# A minibinder for a CYTH domain-containing protein

A leucine on one of the target's helices lay at the middle of this site, ringed by hydrophobic side chains from the starting binder. The target was a CYTH domain-containing protein from Chloroflexales, and the binder had 91 residues. Every structure and outcome here came from computational prediction, with nothing measured in the laboratory.

Target: MPMEIEAKFRIGDPQVFPLLLALDRLGPYVLRPAPQHEEQRNTYYDTPDGCLRRARYGLRTREVQGRVIVTLKGPGQVQGGVHERAEWEAEVADPDPSAWPDGEVRCRVRALVTPDVPLVPFLTIHTHRHHIVVLSASHQEVAEVSLDESRIEAGGATDDFCELEIELRPAGTRRDLEALVAALGEHMVLMPEPRSKLERGLALLQEVVHDNDH

Starting binder: MFEEFARVLGRLFRKMSEDEERIRSLLKIFYRLEQDFPGSEARELKRAAVREIADVLGRDRARSALERAVREDGDPQARDALRLYREIFER

Modelled complex:
């Protein structure tokens, strides 16, 4: 089962991001920032009655640099800002769910939803992301740091926020994650974020619906 | 204004052992600020960074390190940093 393991932190002001992008090392780790940032359009899909979110799954397309990546994330666990969940991905030619190829993502989605009920978009999150590859002393890619500036838009309301994520790569261990968090904490106060971006977006949607009903 | 930026930067500078390292870091930060922020905000953040290196090193030592960087390095950001230092402390 392919697992995503990451530590997530709330950042109050993106003005600290240039400082992190200029940093050559973090403890024993070498930092290699990507030369370019990403502009992402993330669209979340579910059945109209929320079949996936009731099962605690998240399904999205990410449009970035001319590519479309569909991601299914399963139910997971969060402790102290560390998120763990199963994750399946496929590159697709078109964000429309009817155009997705047969494969692991489509198969798993089909097992979760009522047959013949359409998948519809319900939430969009725009993210400006810088990322930094983290190399061990033996030059293996053990983690990736993401510095995110995100905007959720729902029913005329917006939610702007910044996050720092440290996601383990296949060569990385939980000990590497712990060491990276500790080393980063020597430079700044880290505020764990227990919510996924999806959970944050769902909370905003509930606030908009609630305000409109009153 | 910019309290978190200055606090984090000060901790970074204090962890470094060499003034040349601090200057190299400062110049990388200048480049990033120009790329990531509107011109007026980038300029104010650069001024905050110059104030912070002066706070960490002391004014005379910071000036000397910046002057050395301008003499020994062709980087336009070193000249920009020294110019900002003079605007802040030597008007």
């Amino acid at each position: 089962m392919p697992m995503e393991i990451e530590a997530k932190f709330r950042i109050g002001d993106p003005q600290v991001f240039p400082l992190l992008l200029a940093l050559d090392r973090l403890g024993p780790y070498v930092l290699r920032p990507a030369p370019q940032h990403e502009e992402q359009r993330n669209t979340y899909y579910d059945t109209p009655d929320g079949c996936l979110r009731r099962a605690r799954y998240g399904l999205r397309t990410r449009e970035v640099q001319g590519r479309v990546i569909v991601t299914l994330k399963g139910p997971g666990q969060v402790q102290g800002g560390v998120h763990e969940r199963a994750e399946w991905e496929a590159e697709v030619a078109d964000p429309d769910p009817s155009a997705w190829p047969d494969g692991e993502v489509r198969c798993r989605v089909r097992a979760l939803v009522t047959p013949d009920v359409p998948l519809v978009p319900f939430l969009t999150i725009h993210t400006h992301r810088h990322h930094i590859v983290v190399l061990s002393a033996s030059h293996q890619e053990v983690a990736e740091v993401s510095l995110d500036e995100s905007r959720i838009e729902a029913g005329g309301a917006t939610d702007d926020f910044c996050e720092l994520e440290i996601e383990l790569r296949p060569a990385g261990t939980r000990r590497d994650l712990e060491a990276l968090v500790a080393a980063l904490g020597e430079h700044m106060v880290l505020m764990p974020e227990p919510r996924s971006k999806l959970e944050r977006g769902l909370a905003l949607l509930q606030e908009v619906v609630h305000d409109n009903d009153h | 204004m910019f309290e978190e930026f200055a606090r984090v930067l000060g901790r970074l500078f204090r962890k470094m052992s060499e003034d040349e390292e601090r200057i190299r870091s400062l110049l990388k930060i200048f480049y990033r600020l120009e790329q990531d922020f509107p011109g007026s905000e980038a300029r104010e953040l650069k001024r905050a960074a110059v104030r912070e290196i002066a706070d960490v090193l002391g004014r005379d030592r910071a000036r000397s390190a910046l002057e050395r960087a301008v003499r020994e390095d062709g980087d336009p950001q070193a000249r920009d940093a020294l110019r900002l230092y003079r605007e802040i402390f030597e008007r």

Each candidate was built on the best design so far, the template, and compared with it.

## The stretch from Gln15 to Asp24

We began in the binder's first helix, with leucine in place of Phe5, which came out far behind in the prediction. The phenylalanine had rested against the target's Gln15 and Leu19; without it, the binder found no reliable placement. Leucine is also hydrophobic, so the ring's size or flat shape probably mattered.

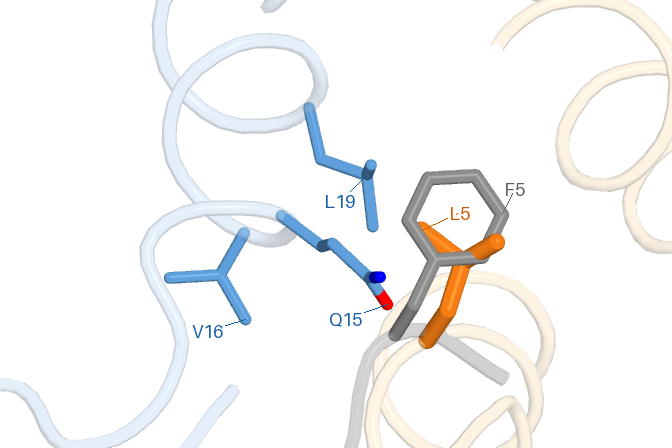
Leucine in place of Phe5 near the target's Gln15 and Leu19, with the old side chain gray, the new one orange and target residues blue. Here and below, any dashes link polar atoms that lie close in one sampled model; the description keeps to bonds found in a majority of the models.

Histidine in place of Phe5, with glutamine in place of Arg32 in the second helix, also finished far behind. The arginine had lain along the target's Pro18 and Leu21, but again the model could not dock the binder confidently. The first candidate made the lost phenylalanine the likelier cause.

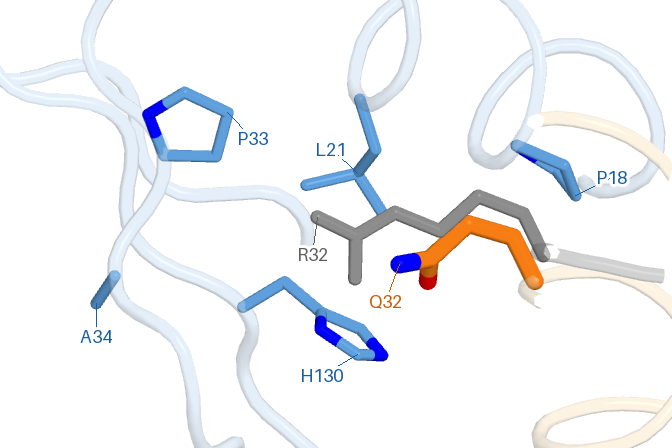
Glutamine in place of Arg32, near the target's Pro18 and Leu21.

With asparagine in place of Lys28, in the second helix, the binder came out behind. It still touched the target's Ala22, but the short, neutral amide could not keep lysine's salt bridge to the target's Asp24, which plausibly explained the setback.

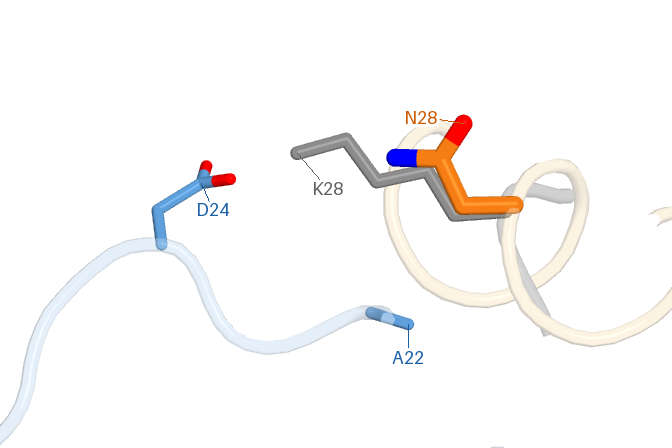
Asparagine in place of Lys28, beside the target's Ala22 and Asp24.

Next door, leucine in place of Ile29 left the prediction about level. The side chain stayed on the target's Leu19 and traded Ala22 for Pro18, apparently an even hydrophobic exchange.

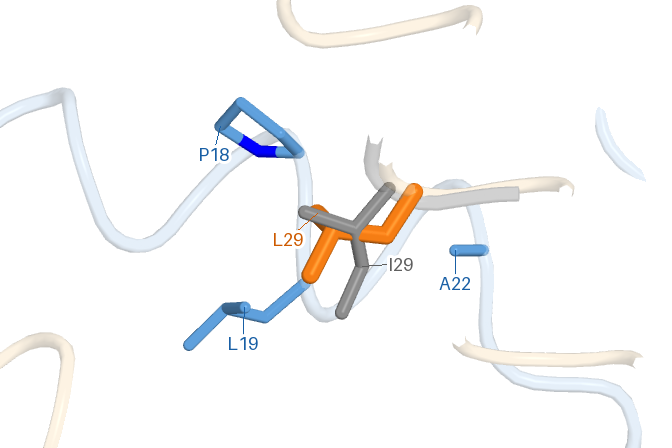
Leucine in place of Ile29, facing the target's Pro18, Leu19 and Ala22.

## Leu23, His187 and Gln15

Methionine in place of Leu12, in the first helix, came out ahead and became the template. Leucine had met the target's Leu19, Leu23 and His187, while methionine here met only the leucines. The contacts did not explain the gain, though a flexible, unbranched chain may have fitted better.

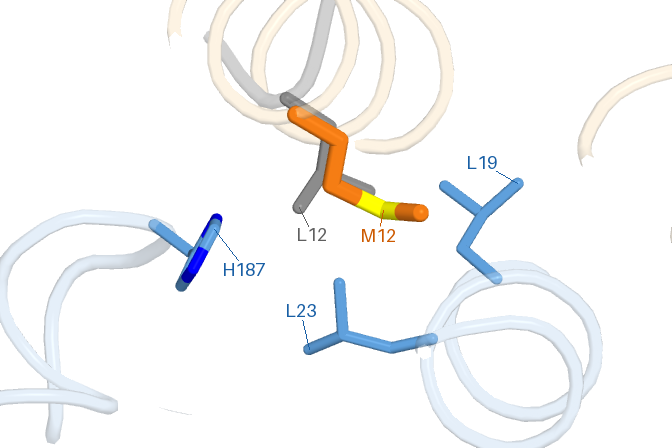
Methionine in place of Leu12, with the target's Leu19, Leu23 and His187.

Histidine in place of Phe2, near the binder's N-terminus, together with alanine in place of Ile29, moved the prediction ahead, and both were kept. Histidine hydrogen-bonded to the target's Gln15, where phenylalanine had merely leaned, while alanine only grazed the target's Pro18, Leu19 and Ala22. The binder's Arg24 also gained a salt bridge to the target's Asp24, and its Ser25 a hydrogen bond to the backbone of Ala22. Perhaps the smaller residue let the second helix settle, but neither substitution was tested alone.

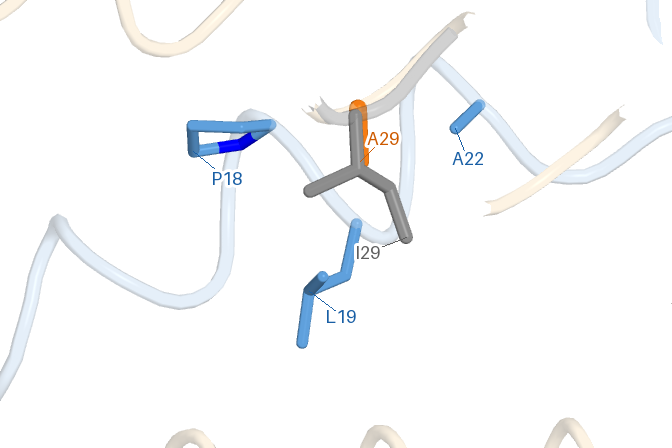
Alanine in place of Ile29, opposite the target's Pro18, Leu19 and Ala22.

Leucine in place of Met12, with alanine in place of Glu41 in the third helix, fell behind. Methionine had by now reached the target's His187 as well; leucine held that and Leu23 but lost Leu19. Alanine gave up glutamate's hydrogen bond to the target's Gln15. The result fitted the earlier preference for methionine, although either loss could have contributed.

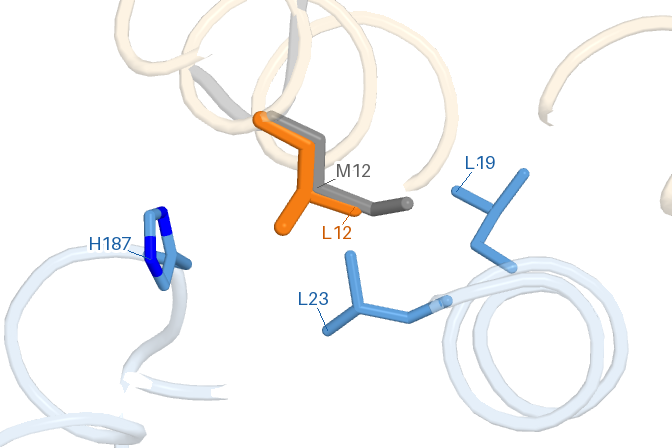
Leucine in place of Met12, with the target's Leu19, Leu23 and His187.

## The center and its flanks

The next candidate had valine in place of Arg24 and methionine in place of Leu33, both in the second helix, and it came out far behind. The whole binder shifted. Valine lost the salt bridge to the target's Asp24, and position 33 slid from the target's Pro18 to Leu21 and Ala22. The binder's Arg22 paired with Asp24 instead, evidently without making up for the disruption.

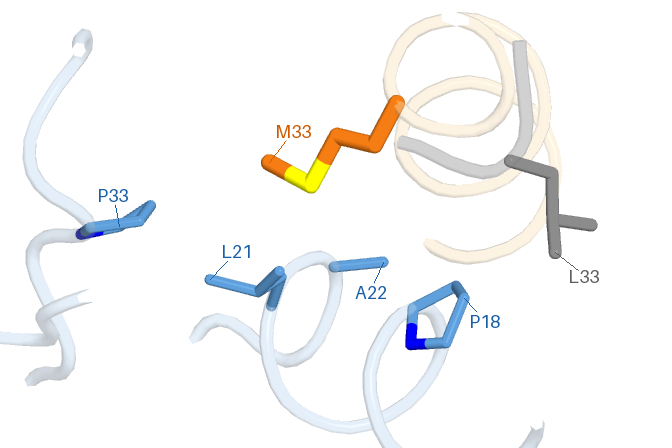
Methionine in place of Leu33 near the target's Pro18, Leu21 and Ala22, with the old binder laid onto the new pose.

Alanine in place of Leu9, in the first helix, and methionine in place of Leu45, in the third, made little difference to the prediction, so the template stayed. They still touched the target's Leu19 and Gln15, respectively. Position 9 seemed not to need much bulk.

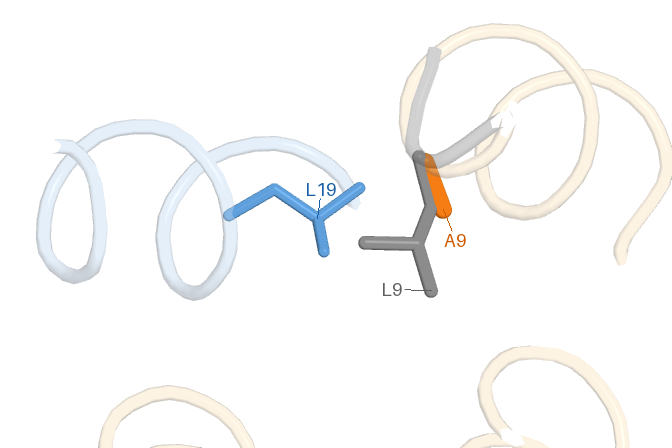
Alanine in place of Leu9, beside the target's Leu19.

Far behind in the prediction came the candidate with tyrosine in place of Arg11, in the first helix, and isoleucine in place of Leu45. Each kept its target partner, His187 and Gln15 respectively. Elsewhere, though, the binder's Met12 lost His187, and its Arg24 lost the salt bridge to Asp24. A rigid ring or a β-branched side chain may have disturbed the fit, but the two could not be separated.

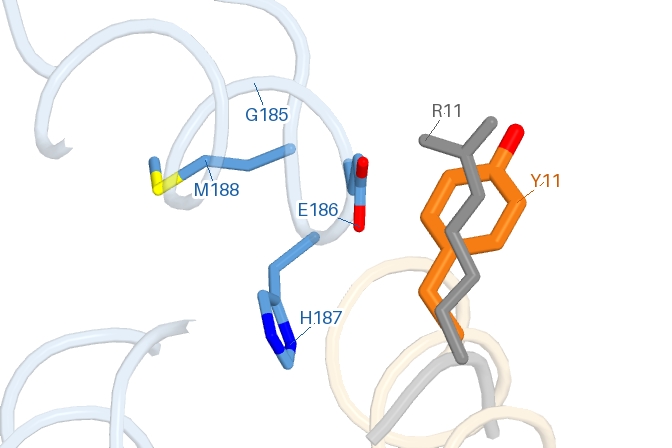
Tyrosine in place of Arg11, near the target's Glu186 and His187.

## Pro18 and the rim

In the second helix, threonine in place of Ser25 and methionine in place of Asp36 came out ahead, giving a new template. Threonine sat against the target's Ala22, giving up serine's backbone hydrogen bond. Aspartate had hardly reached the target's His130, whereas methionine spread over Pro18, Leu21 and His130. The binder's Arg32 also gained a hydrogen bond to the backbone of the target's Ala34. Covering more nonpolar surface was a plausible reason, though the credit belonged to the pair.

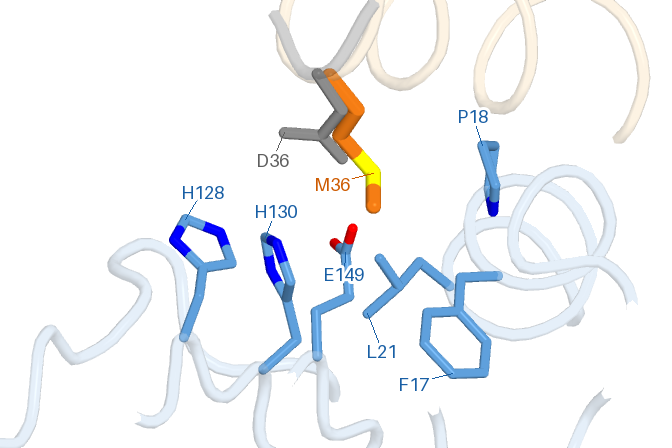
Methionine in place of Asp36, with the target's Pro18, Leu21 and His130.

Phenylalanine in place of Leu9, with tyrosine in place of Leu33, ended up behind. The rings met the same target residues as the leucines had, Leu19 and Pro18 respectively. Crowding was possible, but the contacts did not show it.

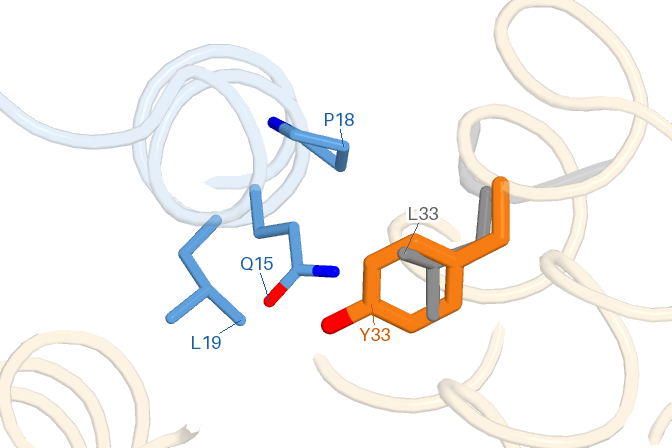
Tyrosine in place of Leu33, near the target's Gln15, Pro18 and Leu19.

The prediction hardly moved with leucine in place of Lys15, in the first helix, and histidine in place of Phe37, in the loop after the second; neither was kept. Leucine lay against the target's Glu186 and His187 without lysine's salt bridge to Glu186. Histidine retained the target's Gln15 but let go of Pro18. That salt bridge seemed dispensable, at least in this pairing.

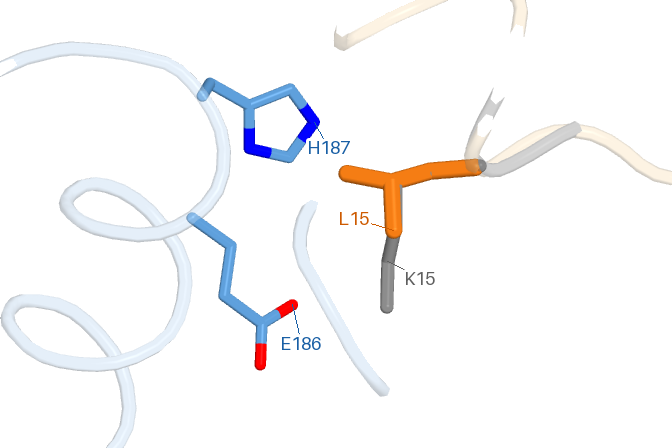
Leucine in place of Lys15, beside the target's Glu186 and His187.

Tyrosine in place of Arg32 came out about even and was set aside. It preserved the packing on the target's Pro18 and Leu21 and added Ala22, but lost the hydrogen bond to Ala34, while the binder's Met36 slipped off Leu21. Gains and losses may have cancelled.

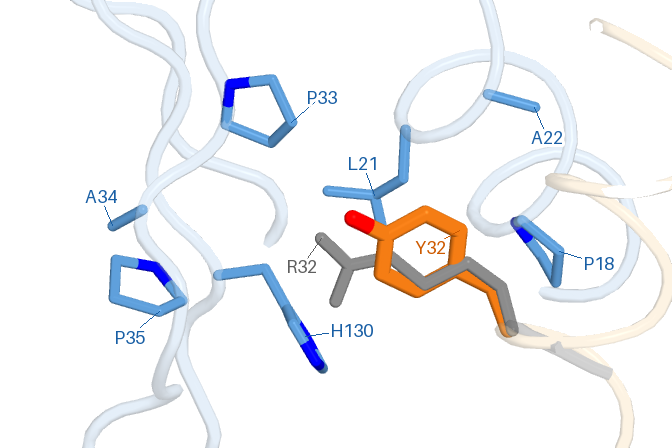
Tyrosine in place of Arg32, with the target's Pro18, Leu21, Ala22 and Ala34.

Valine in place of Thr25, with serine in place of Arg32, also drew level, leaving the template unchanged. Valine, similar in shape to threonine, stayed on the target's Ala22. Serine touched only the target's Pro18, suggesting that arginine's reach to Leu21 and Ala34 was not essential.

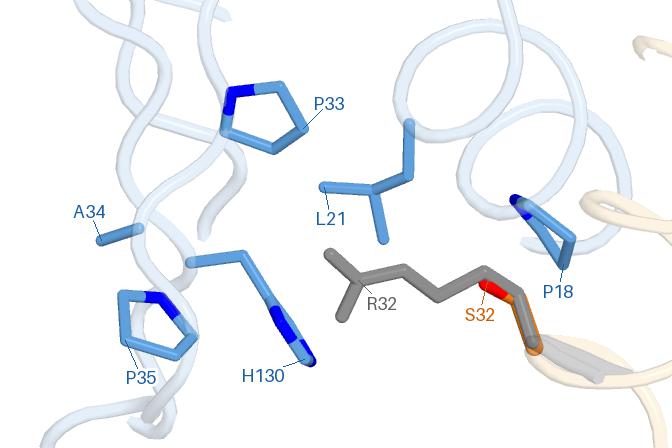
Serine in place of Arg32, near the target's Pro18, Leu21 and Ala34.

## The whole interface

The best design was therefore the template carrying His2, Met12, Thr25, Ala29 and Met36. It came out far ahead of the start in the prediction, with a confidently modelled interface.

Final binder: MHEEFARVLGRMFRKMSEDEERIRTLLKAFYRLEQMFPGSEARELKRAAVREIADVLGRDRARSALERAVREDGDPQARDALRLYREIFER

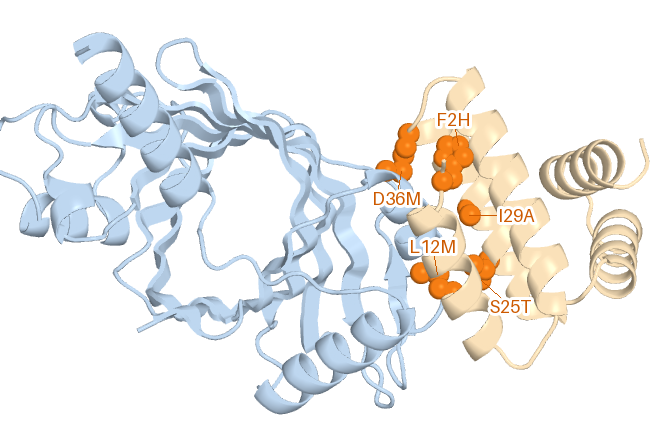
The final complex, with the target pale blue, the binder pale orange and side chains that differ from the start as orange spheres.

For this target, the predictions favored hydrophobic cover over Pro18, Leu19, Leu21 and Leu23, edged with polar partners. On the binder, that meant phenylalanine at position 5, methionine at 12 and lysine at 28, facing the target's Asp24. Less certainly, because they changed in pairs, it meant methionine at 36, leucine at 33, a small residue at 29, arginine at 24, and His2 and Glu41 hydrogen-bonding to the target's Gln15. Binder positions 15, 32 and 37 appeared more forgiving.

The predictions argued against replacing the binder's Phe5 or removing positive charge opposite the target's Asp24. They also counselled caution with new aromatic rings at binder positions 9, 11 and 33, and with isoleucine at 45, each seen only in a paired substitution that came out behind.